# Comparing minibinder variants against GPP34

The target is Golgi phosphoprotein 3 (GPP34) from Micromonosporaceae.

Target sequence: MELSLAEQLVLLSYDDATGRPLVPINHIDCGIEGAVLLSLANAGRIVIRRGHVEVADHTPTGDPSQDAALDEISDDNKGHAPDWWIYHLASPHHRQRLLDNLVGKGVLRREDHRVVGVFHRPRYPMIDPTAEKAMVDRIRNVVNRIAEPDRDSVSLLALSHTMLLDRHYFPEINHDDMRHRVMELAEGEWAAPAVGKVIYAMNMAVMAAITGGIASSSTAAVSAT

Starting minibinder sequence: STPEEIMKLINEMLQFVKDHFGPNAMSKKDRAFVDMNVSDGDYDDAFEKLADVLARLEAEAKQ

All structures and binding effects described here are computed predictions, not measurements.

## 1. Phe16→Leu

With Phe16→Leu, the binder's predicted association with the target deteriorates. In the starting design, Phe16 on binder helix 1 rests against the target's Val116 and Phe119. Leucine is still hydrophobic, but it is smaller and has no flat ring, so it probably covers this patch less well. The variant has no reliable bound pose, and the starting design remains the baseline.

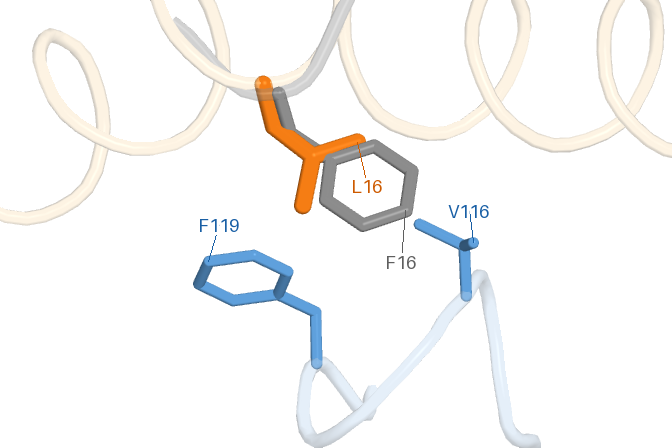
Phe16→Leu, with the old side chain in gray, the new one in orange, and target residues Val116 and Phe119 in blue. Each close-up shows one of several predicted models, with close polar atoms joined by dashes; only those that persist from model to model count as bonds in the text.

## 2. Asp44→Val

Modelled engagement of the target by the Asp44→Val variant wanes sharply. Asp44, on binder helix 3, lies against the target's Ile25 and forms a salt bridge with its Arg95. Valine could offer isoleucine a nonpolar partner, but it cannot pair with arginine, and the lost charge may be why no dependable pose emerges. The baseline keeps Asp44.

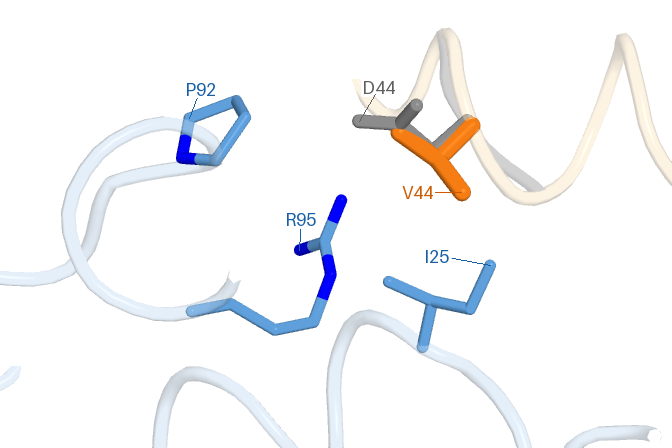
Asp44→Val laid onto the baseline pose, near target residues Ile25, Pro92 and Arg95.

## 3. Phe47→Asp and Leu54→Glu

Two helix 3 substitutions in the binder, Phe47→Asp and Leu54→Glu, greatly weaken predicted binding. In the baseline, Phe47 leans on target Arg121 and Leu54 on target Val116. Both hydrophobic side chains become carboxylates, which are costly to pull out of water, and the binder's placement becomes uncertain. Either substitution could be responsible, and neither is kept.

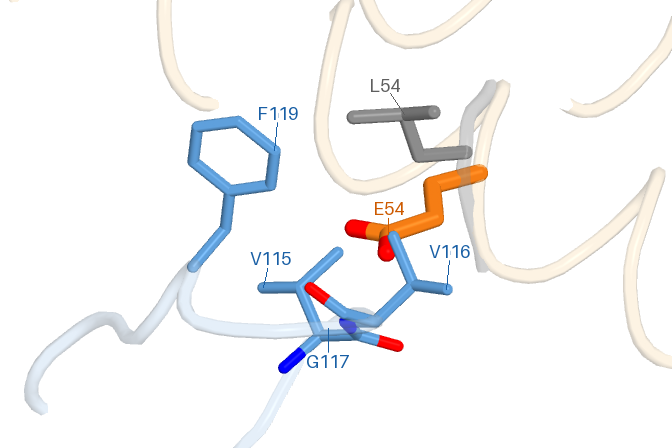
Leu54→Glu laid onto the baseline pose, near target residues Val115, Val116 and Phe119.

## 4. Asp44→Glu and Glu48→Asp

Combining Asp44→Glu with Glu48→Asp is predicted to weaken binding severely. On helix 3, Asp44 pairs with target Arg95, while Glu48 bridges target Arg121 and Arg123. The swap preserves both charges, lengthening one side chain by a carbon and shortening the other, yet it yields no convincing complex. That suggests reach matters as well as charge. The baseline stands.

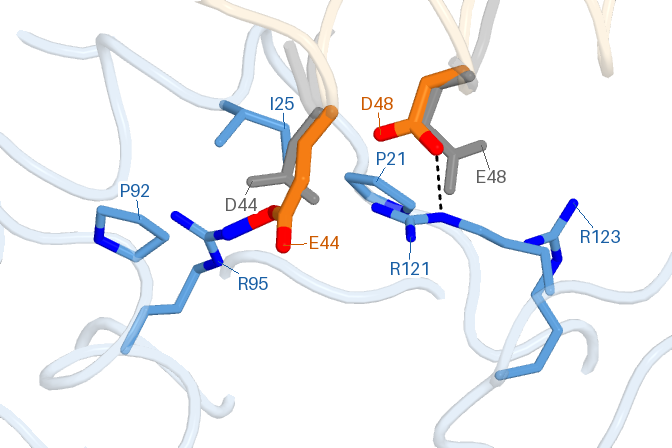
Asp44→Glu and Glu48→Asp among target residues including Ile25, Arg95, Arg121 and Arg123.

## 5. Val38→Ile and Asp44→Glu

With Val38→Ile and Asp44→Glu, the computed association seems to hold. Position 38, on helix 2, makes no lasting target contact with either side chain. Glu44 keeps the contact with target Ile25 and the bridge to Arg95, though it sits near the target's like-charged Asp29. Binder Glu48 also gains a backbone hydrogen bond to target Arg121.

Since Glu44 is tolerated here, shortening Glu48 looks the likelier problem in variant 4. The baseline does not change.

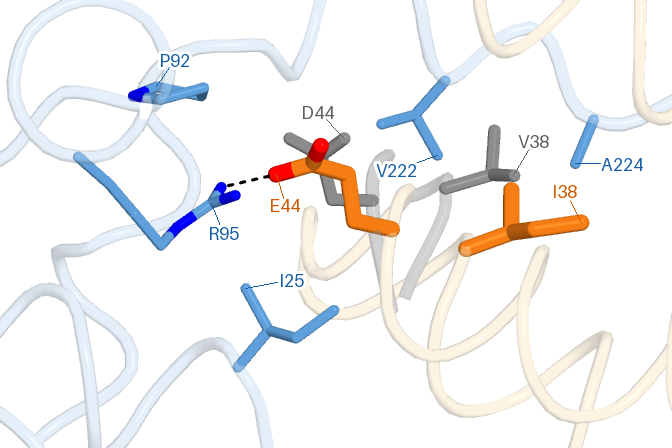
Asp44→Glu and Val38→Ile with target residues Ile25, Pro92, Arg95, Val222 and Ala224.

## 6. Asp40→Glu

Asp40→Glu has essentially no effect on predicted binding. Asp40, on helix 2, hydrogen-bonds to the target's Ser217, whereas the longer glutamate only grazes that serine and Gly213. The hydrogen bond apparently contributes little, perhaps because water can satisfy both partners about as well. The baseline retains Asp40.

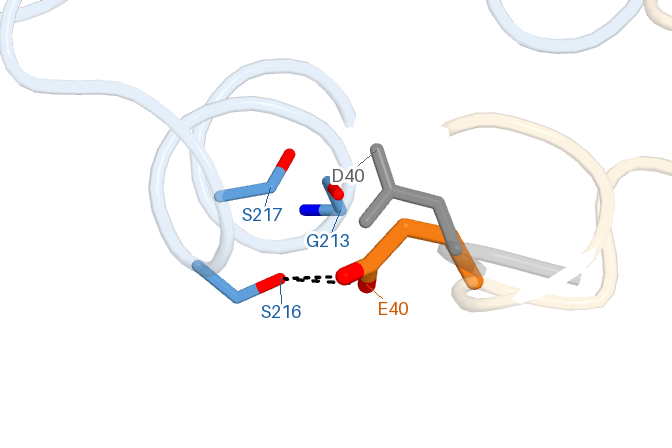
Asp40→Glu beside target residues Gly213, Ser216 and Ser217.

## 7. Phe16→His and Glu58→Phe

Phe16→His on binder helix 1, together with Glu58→Phe on helix 3, weakens modelled binding by a wide margin. Both original residues touch target Val116, and Phe16 also meets target Phe119. Histidine keeps a ring but is much more polar, a plausible mismatch for this greasy surface. With no trustworthy pose and two changes at once, the effect of Phe58 is unknown. Both are set aside.

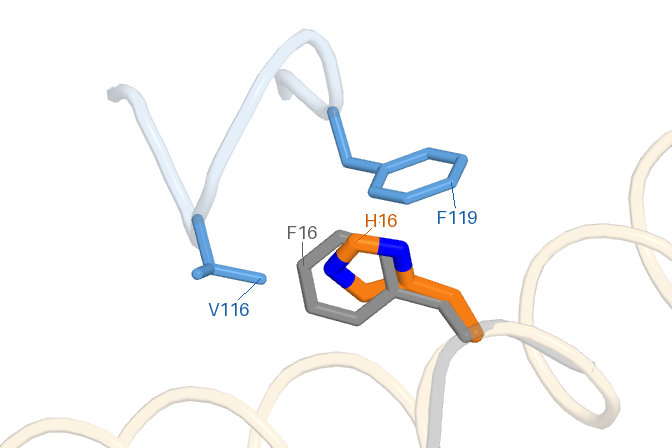
Phe16→His laid onto the baseline pose, next to target residues Val116 and Phe119.

## 8. Phe16→Val and Ala55→Arg

Pairing Phe16→Val with Ala55→Arg greatly reduces predicted binding. Valine has far less surface than phenylalanine to offer the target's Val116 and Phe119. On helix 3, Ala55 only brushes target Val115, and arginine would add bulk and positive charge near target Arg121. No clear pose is available to separate these effects, although the result fits a preference for phenylalanine at position 16. The baseline stays.

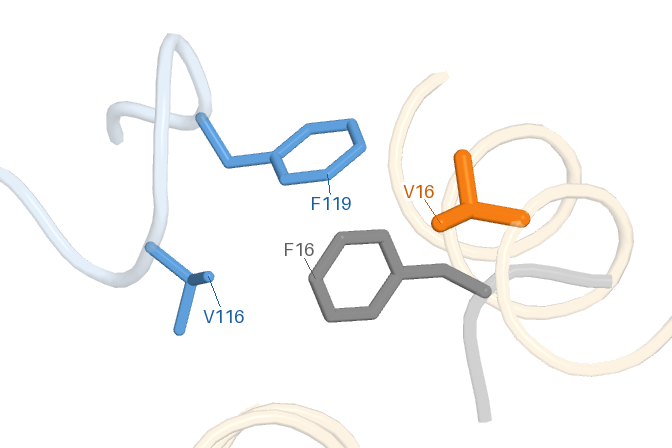
Phe16→Val with target residues Val116 and Phe119.

## 9. Ala55→Asp

With Ala55→Asp, the predicted association improves. Where alanine hardly reaches the target, aspartate forms a salt bridge with its Arg121. Next door, binder Leu54 picks up contacts with target Val115 and Phe119. The gain probably combines an acid facing an arginine-rich surface with closer hydrophobic packing nearby. This variant becomes the baseline.

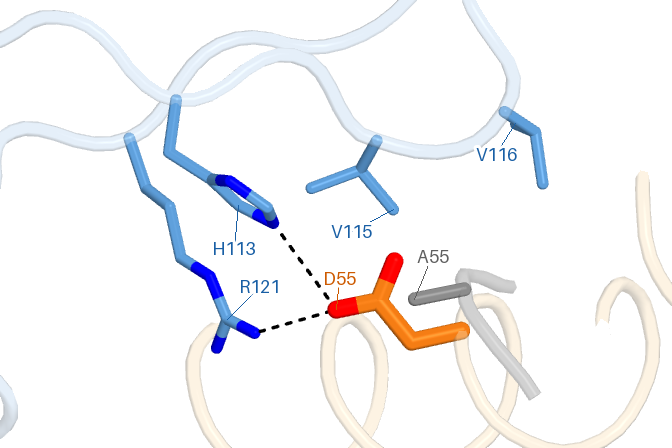
Ala55→Asp near target residues His113, Val115, Val116 and Arg121.

## 10. Met36→Ile and Asp45→Glu

For the variant carrying Met36→Ile and Asp45→Glu, computed engagement falls steeply. Met36, on helix 2, touches target Ser217. Asp45, on helix 3, nestles against the target's Pro24 and Ile25 and hydrogen-bonds to the backbone of Ile25 and Asn26. Backbone groups have little freedom to adjust, so an extra carbon could spoil the fit, though the branched Ile36 may also contribute. The pose is unresolved, and neither substitution is kept.

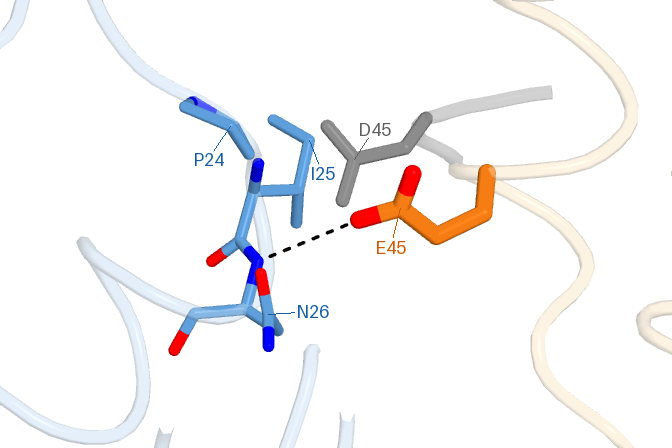
Asp45→Glu beside target residues Pro24, Ile25 and Asn26.

## 11. Glu12→Tyr

The helix 1 substitution Glu12→Tyr leaves predicted binding about as it is. Both side chains lie against target Phe119, so an aromatic ring seems to add little to what glutamate's carbon stem provides. Elsewhere, binder Asp44 comes close to the like-charged Asp29 of the target. The baseline keeps Glu12.

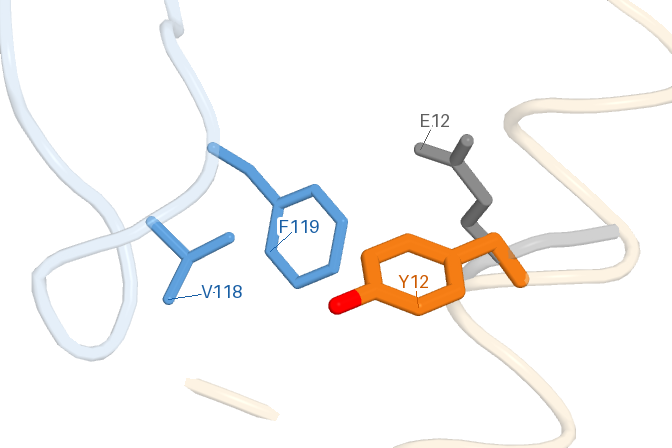
Glu12→Tyr with target residues Val118 and Phe119.

## 12. Met13→Ile and Asp45→Phe

Met13→Ile plus Asp45→Phe is expected to weaken binding drastically. Met13, on helix 1, is another of the residues around target Phe119, and isoleucine is shorter and less flexible. At position 45, a phenylalanine side chain cannot make aspartate's hydrogen bonds to the target backbone. Either change could explain why the binder has no well-defined placement, and both are dropped.

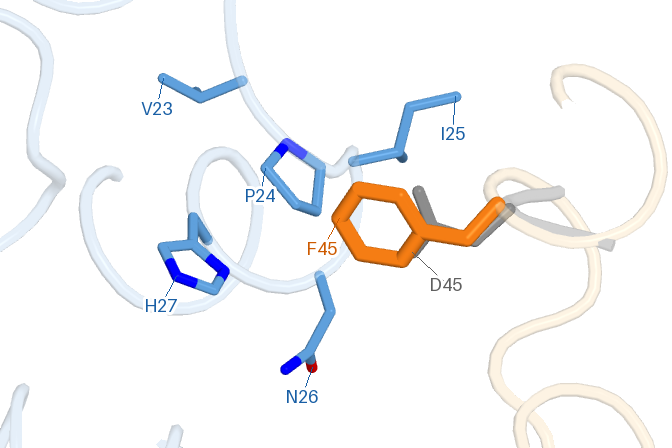
Asp45→Phe laid onto the baseline pose, near target residues including Pro24, Ile25 and Asn26.

## 13. Phe47→Ile

With Phe47→Ile, the modelled association improves greatly. Like phenylalanine, isoleucine at this helix 3 position rests against target Arg121, but the binder shifts. Its Asp52 and Asp55 give up their salt bridges to Arg121, its Ala51 loses touch with that residue, and Asp55 pairs with target Arg20 instead.

A more compact hydrophobic side chain may let the helix seat better, although the contacts alone do not explain so large a gain. Ile47 joins Asp55 in the baseline.

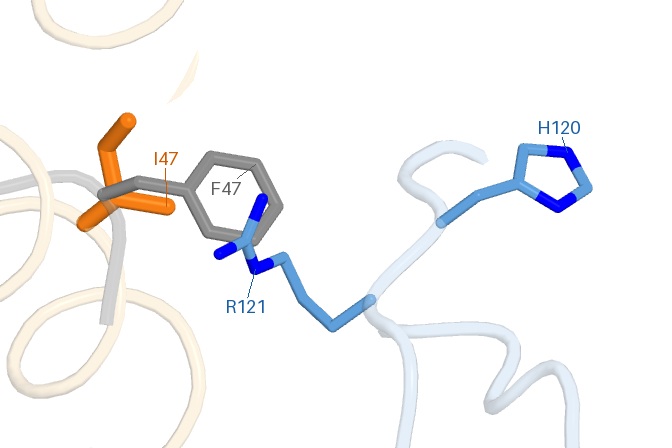
Phe47→Ile beside target residues His120 and Arg121.

## 14. Leu54→Ile

Predicted engagement by the Leu54→Ile variant drops sharply. Leu54, on helix 3, fits against the target's Val115, Val116 and Phe119. Isoleucine has the same size and similar hydrophobicity, but it branches closer to the backbone and is somewhat less suited to a helix. No credible pose results, which suggests that this site is sensitive to shape. Leu54 stays.

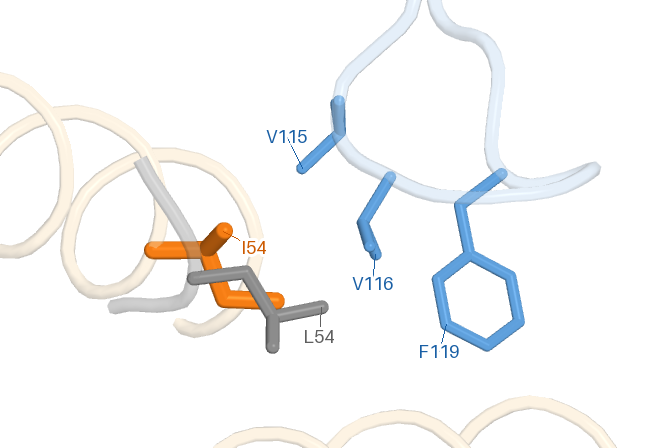
Leu54→Ile with target residues Val115, Val116 and Phe119.

## 15. Glu48→Asn and Asp55→Glu

On binder helix 3, Glu48→Asn and Asp55→Glu make computed binding much weaker. Glu48 touches the target's Pro21 and bridges its Arg121 and Arg123, while the shorter, neutral asparagine manages only a hydrogen bond to Arg121. Glu55 preserves aspartate's salt bridge to target Arg20 and hydrogen bond to His113. Binder Glu12 also loses contact with target Phe119.

The contacts point toward position 48, though this pairing cannot prove it. The baseline is unchanged.

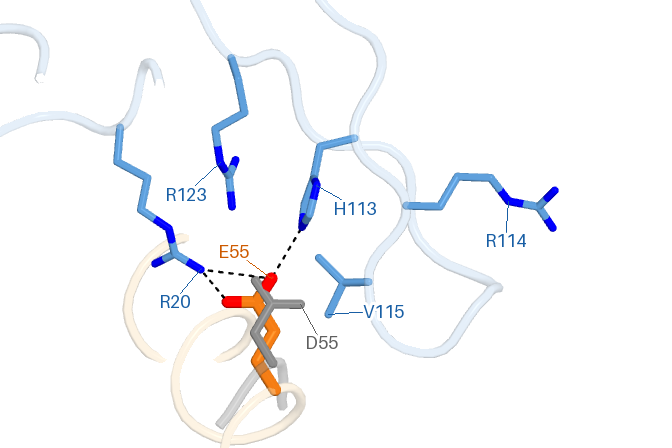
Asp55→Glu among target residues including Arg20, His113 and Val115.

## 16. Asp40→Lys and Asp42→Phe

Together, Asp40→Lys and Asp42→Phe improve predicted binding. Lys40, on helix 2, retains a backbone hydrogen bond with target Ser218 and adds packing against Ile214. In the following loop, Asp42 only skims the target, whereas Phe42 settles against its Asn26 and Gly213.

Larger side chains with more nonpolar surface seem to suit this uncharged region, but the credit cannot be divided between them. Both enter the baseline.

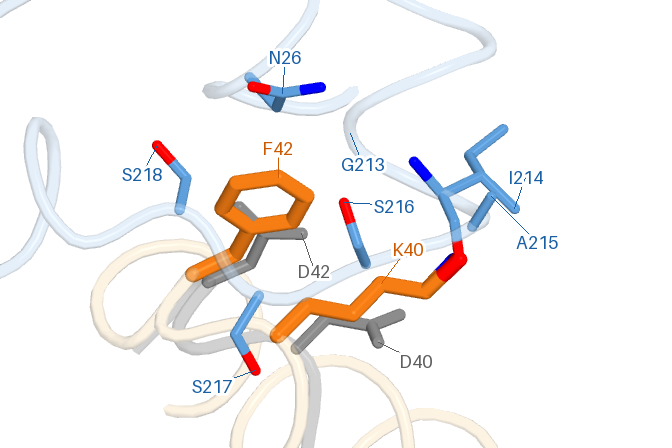
Asp40→Lys and Asp42→Phe with target residues including Asn26, Gly213, Ile214 and Ser218.

## 17. Asp44→Ala and Glu58→Lys

With Asp44→Ala and Glu58→Lys, both on helix 3, the predicted association deteriorates severely. Ala44 still touches target Ile25 but forfeits the salt bridges that Asp44 now makes with Arg95 and Arg121. Lys58 stays against target Val116 and adds a hydrogen bond to the backbone of Val115. Elsewhere, binder Phe16 loses target Val118, and binder Leu54 loses target Phe119.

The missing acid at position 44 is a likely cause, as in variant 2, though Lys58 may share the blame. Neither is carried forward.

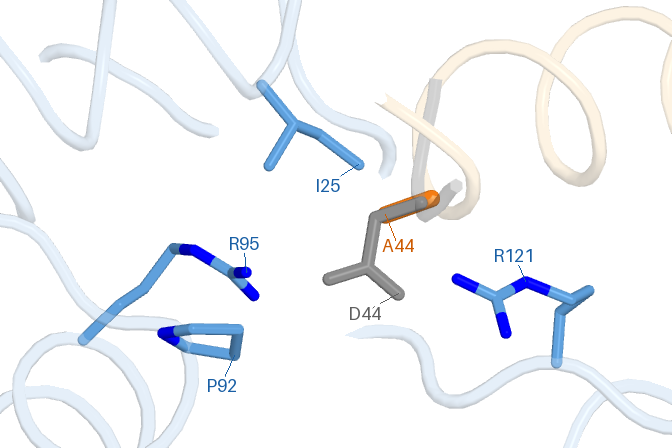
Asp44→Ala near target residues Ile25, Pro92, Arg95 and Arg121.

## 18. Ile47→Arg

Engagement by the Ile47→Arg variant is predicted to wane greatly. Ile47 sits against target Arg121, but arginine at this helix 3 position finds no stable partner, plausibly because the like charges repel. Binder Ala51, Asp52 and Asp55 return to Arg121, while Ala51 loses target Val115, Asp55 loses target Arg20, and Glu12 loses target Phe119.

This largely reverses the contact changes of variant 13, a reminder that extra salt bridges to Arg121 need not mean better predicted binding. The baseline keeps Ile47.

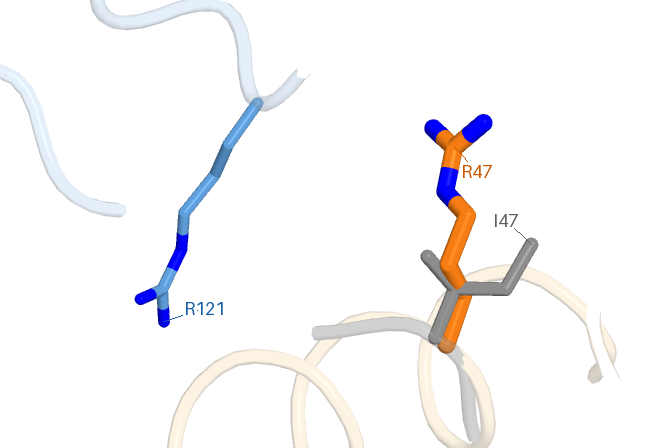
Ile47→Arg with target residue Arg121.

## The best design and what the target favors

Variant 16 ranks highest, with predicted binding far better than that of the starting design and a confidently modelled interface. It carries Asp40→Lys, Asp42→Phe, Phe47→Ile and Ala55→Asp.

Final sequence: STPEEIMKLINEMLQFVKDHFGPNAMSKKDRAFVDMNVSKGFYDDAIEKLADVLDRLEAEAKQ

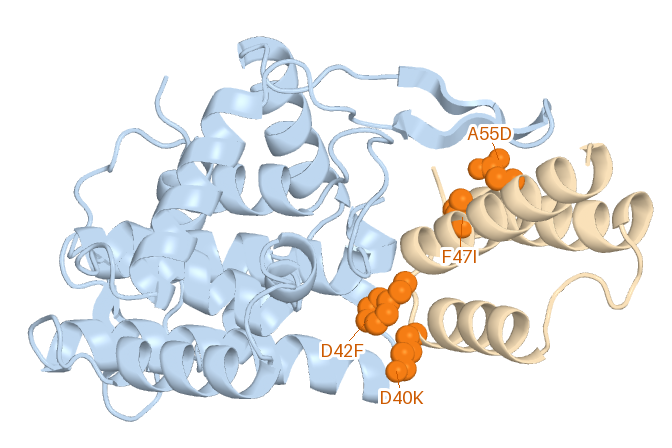
The whole final complex, with the target in pale blue, the binder in pale orange, and side chains that differ from the start as orange spheres.

The predictions favor a row of well-placed acids on binder helix 3. Asp44 pairs with the target's Arg95 and Arg121, Glu48 with its Arg121 and Arg123, and Asp52 and Asp55 with its Arg20, while Asp45 holds the target backbone at Ile25 and Asn26. Position 44 appears to accept glutamate too. Aspartate at 45 and glutamate at 48 look worth preserving, although that evidence comes only from paired substitutions.

They also favor a fitted hydrophobic surface against the target's Val115, Val116, Val118 and Phe119. Binder Leu9, Met13, Phe16 and Leu54 supply it, and even conservative replacements at 16 and 54 lower predicted binding. Position 47 does best with compact, nonpolar isoleucine against target Arg121, and Lys40 and Phe42 together extend the packing toward the target's Asn26, Gly213 and Ile214. Position 12 is more forgiving, taking glutamate or tyrosine.

The predictions argue against removing the acid at binder position 44, shortening or neutralizing Glu48, shrinking Phe16, placing a charge at 47, or treating leucine and isoleucine as interchangeable at 54.